Biochemist: The target is a FidL-like membrane protein from Pantoea: MMHKRVWLLGITFFIALAPWIVERVYTLSVISYPYHCESRFGFKYISATGEAAVASEGSMQLTYYQSGNGVGTYVGHLFHLDGQGKVLKKQSIHRAMEFSYQLLPGMLKSTTLTSSRIQGDEISDADAEKYVYPGFKVGHTSFGMIVKINRGGYAAGSSQFPRAMCSTLDK

The starting design is an 85-residue minibinder: QTIEEIFEAILASLTVNQDPDGLKGTAEWEDGDRRVKGSLKIDYDADSDVLRIQITFDDDDDDDEVRREIMEAALNVAFLLIAAQ

Modelled complex:
Amino acid sequence: MMHKRVWLLGITFFIALAPWIVERVYTLSVISYPYHCESRFGFKYISATGEAAVASEGSMQLTYYQSGNGVGTYVGHLFHLDGQGKVLKKQSIHRAMEFSYQLLPGMLKSTTLTSSRIQGDEISDADAEKYVYPGFKVGHTSFGMIVKINRGGYAAGSSQFPRAMCSTLDK
Amino acid sequence: QTIEEIFEAILASLTVNQDPDGLKGTAEWEDGDRRVKGSLKIDYDADSDVLRIQITFDDDDDDDEVRREIMEAALNVAFLLIAAQ
């Protein structure tokens, strides 16, 4: 009789804790370092007269280390277009950056530490910062919200402005 | 002007057409103090997971700081819309 009561109390206490335990396990397993992330995006800038445009298209791959440092690489192309959309010039983009980041409750703060060219890159530093990604400017700092948007995917941005979509689907 | 002001102006004018294959949005912004205005078009293809953002400035102002602020605001708006799906 006494052993049954002790076992019943123990089982009841464990069941009452189960939601908390599941939440803790889920939380601890959400980020597996190094965390790898890909975002495929591009910009197209049309001149005020519509006579010219500059477009970038490519993929940003980011890696977040447990140390609070990360690296990013962008591979793609920069297109210079006329008013008809004809490609006048096509340049390869191969850019890398190193950044520091800090996970805060519900947000990510990051700062660009270095920005460099990889072999095969054909664009200037100014064009990379201007037409490809603002994080290629050294010293660029942003605050981002971390939002889970699909299985293993996250979006990050400023505390008022989500910044980057991150897809890790079946990486 | 700040990135928050640009972001709020974009959100205030934003229209969105969402379908099963993706998301399309258009917005305009104006900063009366600097007389900087333009528009953006967001095209997200859910099948390929590719985000395309088109930015048109009403004036060909080559102020790099303003350009970076608009670029960052446009990315933030696009990812907010995608996350809300």

Where do they meet?

Structural biologist: The binder's fourth strand pairs with the target strand running from R40 to I46. Its second helix covers target F41, F43 and Y45 and reaches the regions around K130 and R163. Every structure and binding effect here is computed, not measured.

Biochemist: Binder I55, on the pairing strand, rests against target F43 and Y45. What does I55V do?

Structural biologist: It is predicted to impair binding. Valine keeps the backbone hydrogen bonds but loses target F43, probably because it is one carbon shorter.

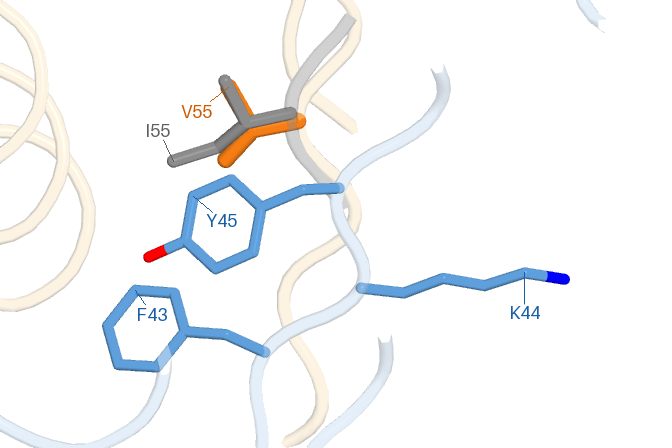
I55V is shown with the old side chain gray, the new one orange, and target F43, K44 and Y45 blue. Throughout, dashed lines are the polar contacts of just the one model drawn; some don't hold up in repeat predictions, and the text doesn't count them.

Biochemist: And D58V/N76S? Loop residue D58 grazes target A48, while N76, on the second helix, hydrogen-bonds to the backbone of target F161 and R163.

Structural biologist: The predicted effect is strongly negative, and the binder cannot be placed reliably. Serine may be too short for those bonds, but either change could be responsible.

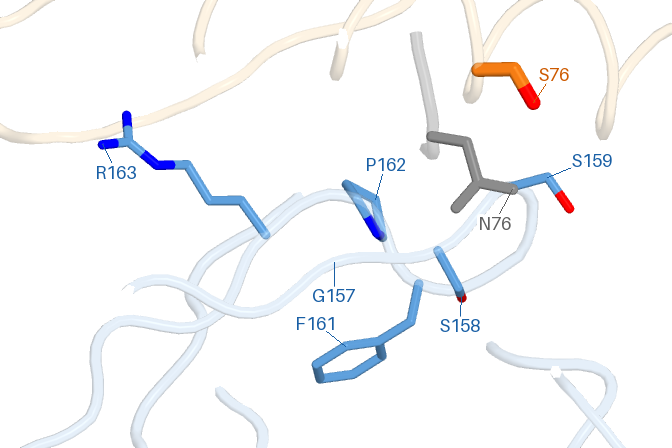
N76S is shown with target F161, P162 and R163.

Biochemist: Helix residue E72 hydrogen-bonds to target H140 and forms a salt bridge with R163. How does E72S fare?

Structural biologist: Predicted binding is about the same, so E72 stays. Serine only brushes target P134 and H140, suggesting those polar bonds add little overall.

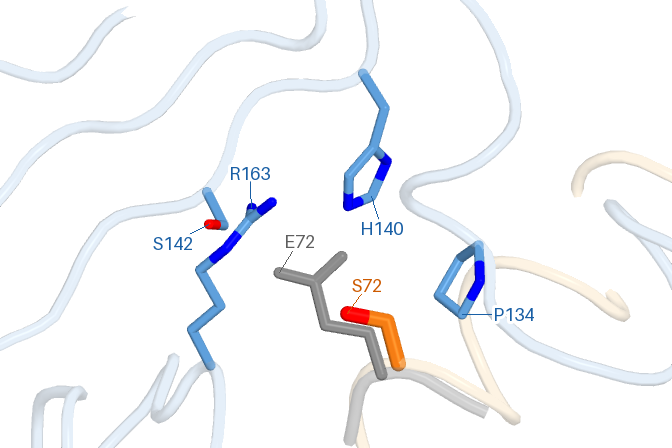
E72S appears with target P134, H140 and R163.

Biochemist: What about R67H, where the helix's arginine lies against target K130?

Structural biologist: The predicted effect is positive, making this the best design so far. Histidine meets target Y45 and hydrogen-bonds to the K130 backbone, while binder D64 gains a salt bridge with that lysine. Removing a positive charge beside another probably helps.

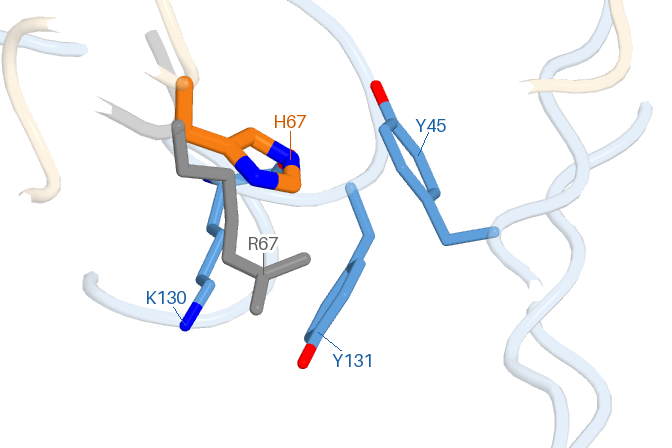
R67H is shown beside target Y45, K130 and Y131.

Biochemist: From there, H67R/N76F replaces that histidine along with N76, which now just skims target F143. What happens?

Structural biologist: The pair is predicted to impair binding severely. Arginine again puts its charge near target K130, phenylalanine meets target G157 and S158, and binder M71 loses target Y131 and V132. The reversal likely explains part of the loss, and the bulky ring may displace the helix.

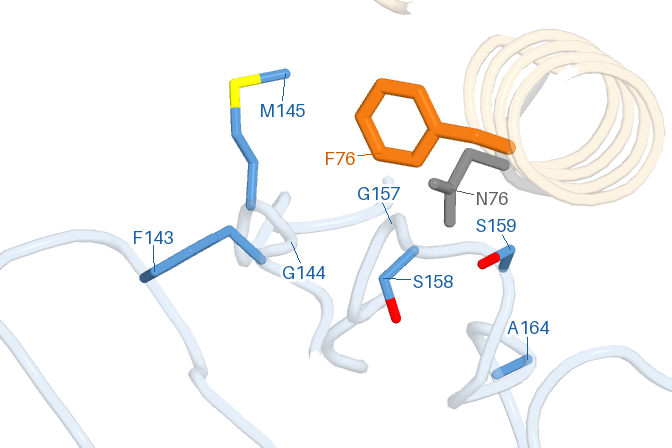
N76F appears with target F143, G157 and S158.

Biochemist: Helix residue L80 has no consistent target partner in the best design so far. Does L80A matter?

Structural biologist: The predicted effect is neutral, and leucine stays. Alanine finds no steady partner either, so there is apparently little to lose.

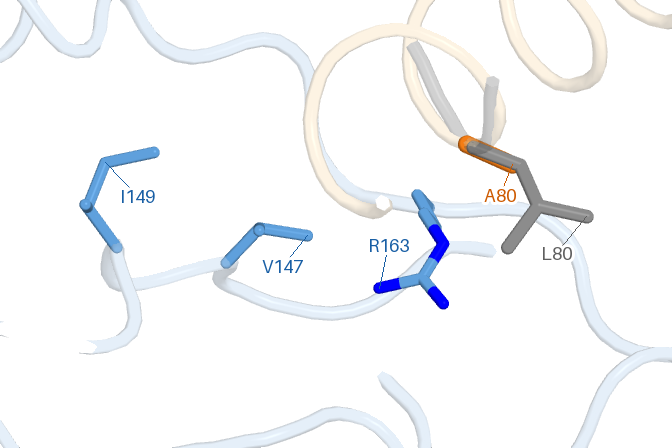
L80A is shown with target V147, I149 and R163.

Biochemist: On the strand, V50 touches target R40, and Q54 lies along target K44 and I46. What comes of V50R/Q54E?

Structural biologist: Predicted binding hardly moves, and neither change is kept. Arginine adds a salt bridge with target E57, and glutamate keeps glutamine's neighbours. The cost of drawing charges out of water may offset the new bridge.

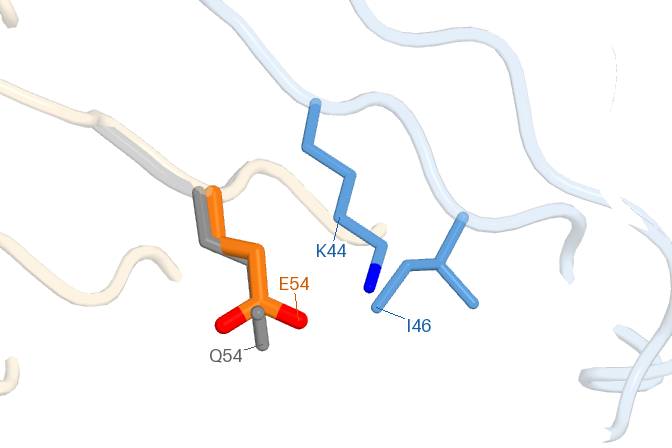
Q54E is shown beside target K44 and I46.

Biochemist: Does L80K, putting a charge in place of that unpartnered leucine, make a difference?

Structural biologist: It leaves predicted binding essentially unchanged and is not adopted. Like alanine, lysine makes no lasting target contact, which suggests a tolerant position.

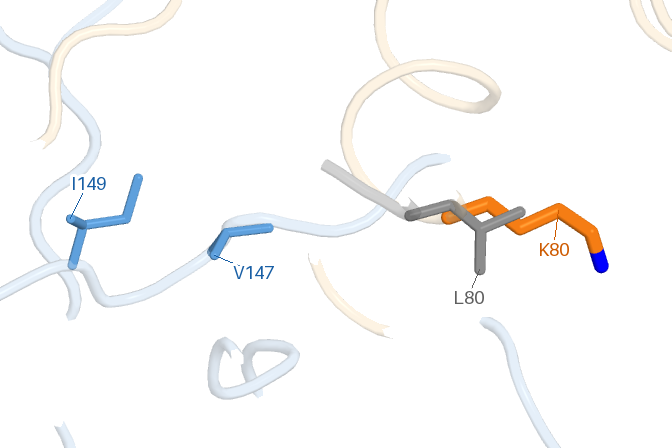
L80K appears with target V147 and I149.

Biochemist: How about V50A/L75F? V50 leans on target R40, and helix residue L75 sits against target F41, F43 and Y133.

Structural biologist: Here the predicted effect is negative. Alanine scarcely reaches R40, and phenylalanine keeps F41 and F43 but loses Y133. A rigid ring may fit this aromatic patch less well, though the two changes cannot be separated.

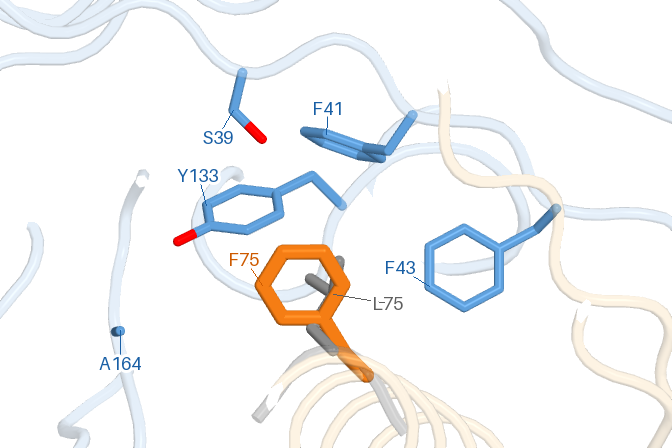
L75F is shown among target F41, F43 and Y133.

Biochemist: Loop residue D59 brushes target A48, while helix residue M71 contacts target F43, Y45 and K130 through P134. What does D59L/M71I do?

Structural biologist: It is predicted to impair binding greatly, with no trustworthy arrangement of the complex. Isoleucine branches near the backbone and may not fit where flexible methionine does, but D59L could contribute too.

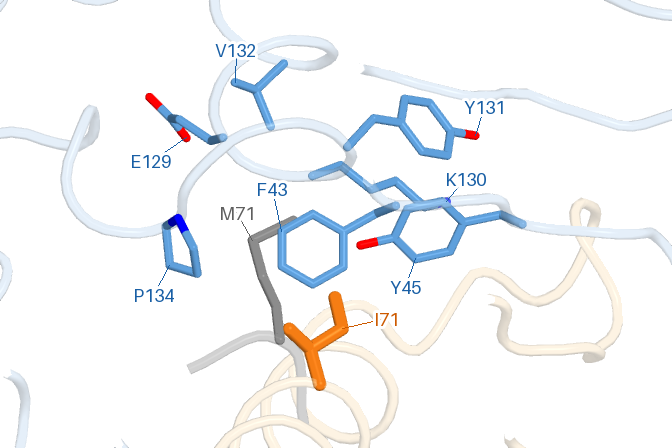
M71I appears with target F43, Y45, Y131 and P134.

Biochemist: And D60L? That loop aspartate hydrogen-bonds to the backbone of target A48.

Structural biologist: Its predicted effect is negative. Leucine settles against target Y45 and S47, while binder M71 loses target Y45 and Y131. The new side chain cannot make the hydrogen bond and may also disturb the methionine's packing.

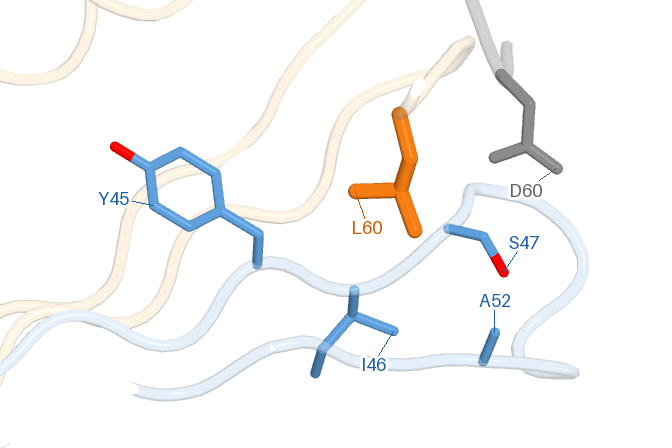
D60L is shown near target Y45 and S47, with the old binder overlaid on the new pose.

Biochemist: I3, in the first helix, currently lacks a steady partner, and strand residue T56 only skims target I46 and S47. How does I3V/T56K fare?

Structural biologist: It is predicted to improve binding and becomes the best design so far. Valine contacts target F161, while lysine lies along target I46 and hydrogen-bonds to the A48 backbone, though binder H67 loses its hydrogen bond. Lysine's reach may secure the strand's end, but either change could supply the gain.

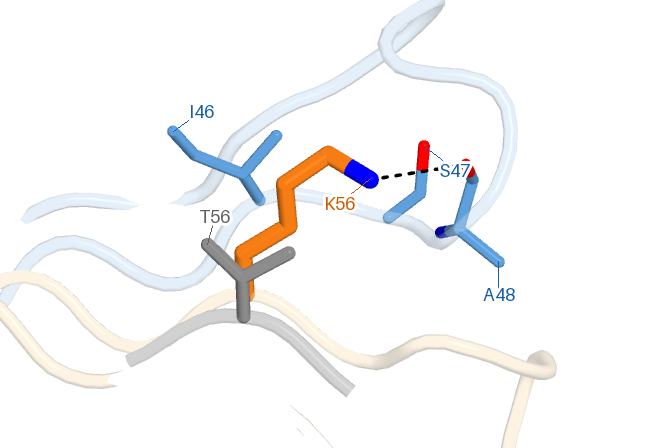
T56K is shown beside target I46, S47 and A48.

Biochemist: Building on that, what about V50I/F79E? V50 now grazes target R40, and helix residue F79 rests on target A164 and S167.

Structural biologist: Together they are predicted to impair binding. Isoleucine makes fuller contact with R40, glutamate lies against target P162 and R163, and binder L75 loses target F41. Giving up the ring's nonpolar packing is a plausible cause, although it is not isolated.

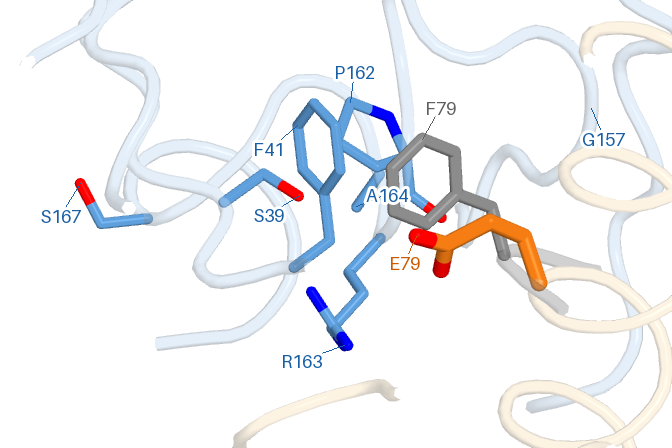
F79E appears with target P162, R163, A164 and S167.

Biochemist: M71L/E72K changes the methionine on the target's aromatic patch and the glutamate bonded to target H140. What follows?

Structural biologist: The predicted effect is negative, and large. The binder shifts, leucine holds no steady target contact, and lysine meets target S159. Since serine is tolerated at 72, losing methionine is a likelier cause than losing glutamate, but the added positive charge could also hurt.

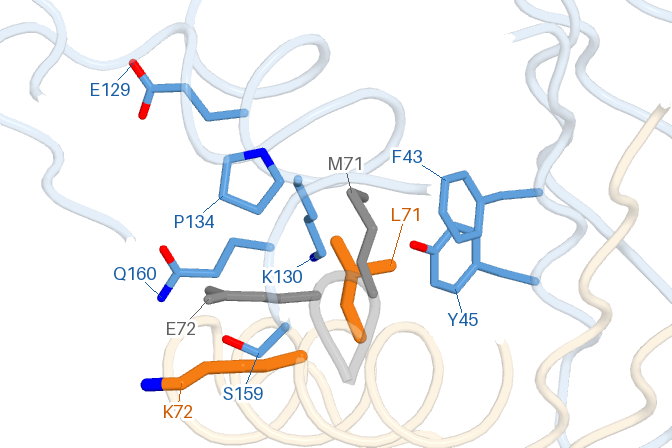
M71L/E72K is shown with target F43, Y45, P134 and S159.

Biochemist: Strand residue D49 has only glancing contact with target R40, S167, T168 and K171. What does D49E do?

Structural biologist: Its predicted effect is neutral, so aspartate stays. Glutamate keeps the charge and merely brushes R40, so its extra length seems to offer little.

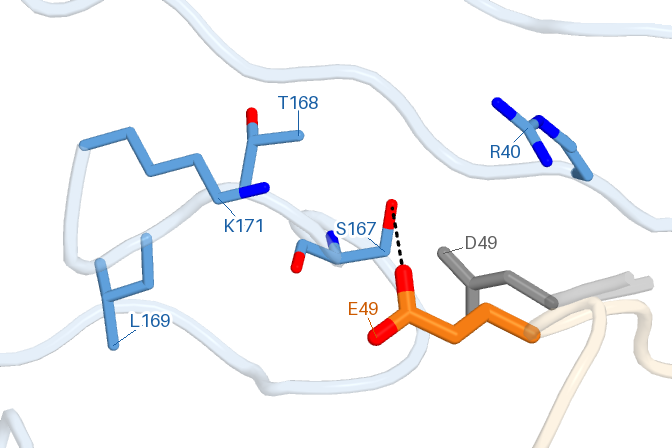
D49E appears with target R40, S167, T168 and K171.

Biochemist: Which design is best overall?

Structural biologist: The one carrying I3V/T56K/R67H. Its interface is modelled with confidence, and the changes together are predicted to improve binding greatly over the start.

Its sequence is: QTVEEIFEAILASLTVNQDPDGLKGTAEWEDGDRRVKGSLKIDYDADSDVLRIQIKFDDDDDDDEVHREIMEAALNVAFLLIAAQ

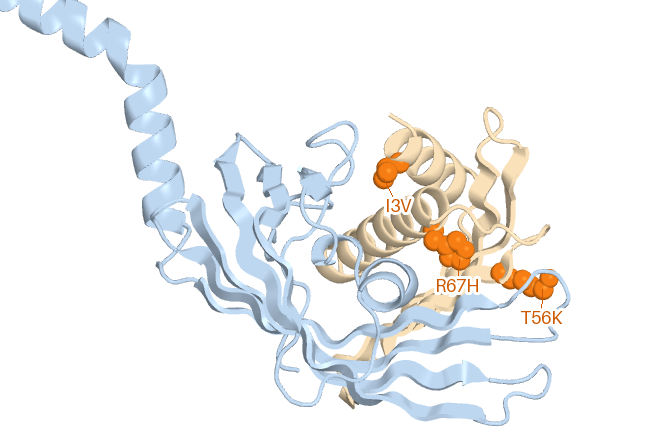
The final complex has the target pale blue, the binder pale orange, and side chains differing from the start as orange spheres.

Biochemist: So what does this target want from a binder?

Structural biologist: The predictions favor a strand that pairs with the target's backbone through L51, I53 and I55, laying nonpolar side chains over target F41, F43 and Y45. Isoleucine suits 55 better than valine. The helix covers the same patch with flexible M71 and aliphatic L75, with aromatic F79 farther along. Designs replacing those three, or N76, fare worse in the predictions, though always alongside another change.

Around that core, the predictions favor histidine over arginine at 67, beside target K130, a hydrogen-bonding aspartate at 60, and V3 together with a long lysine at 56. Binder positions 49 and 80 tolerate the changes tried, and 72 accepts serine. They argue against trimming or reshaping the nonpolar core, making position 60 greasy, or counting on an extra salt bridge to strengthen binding.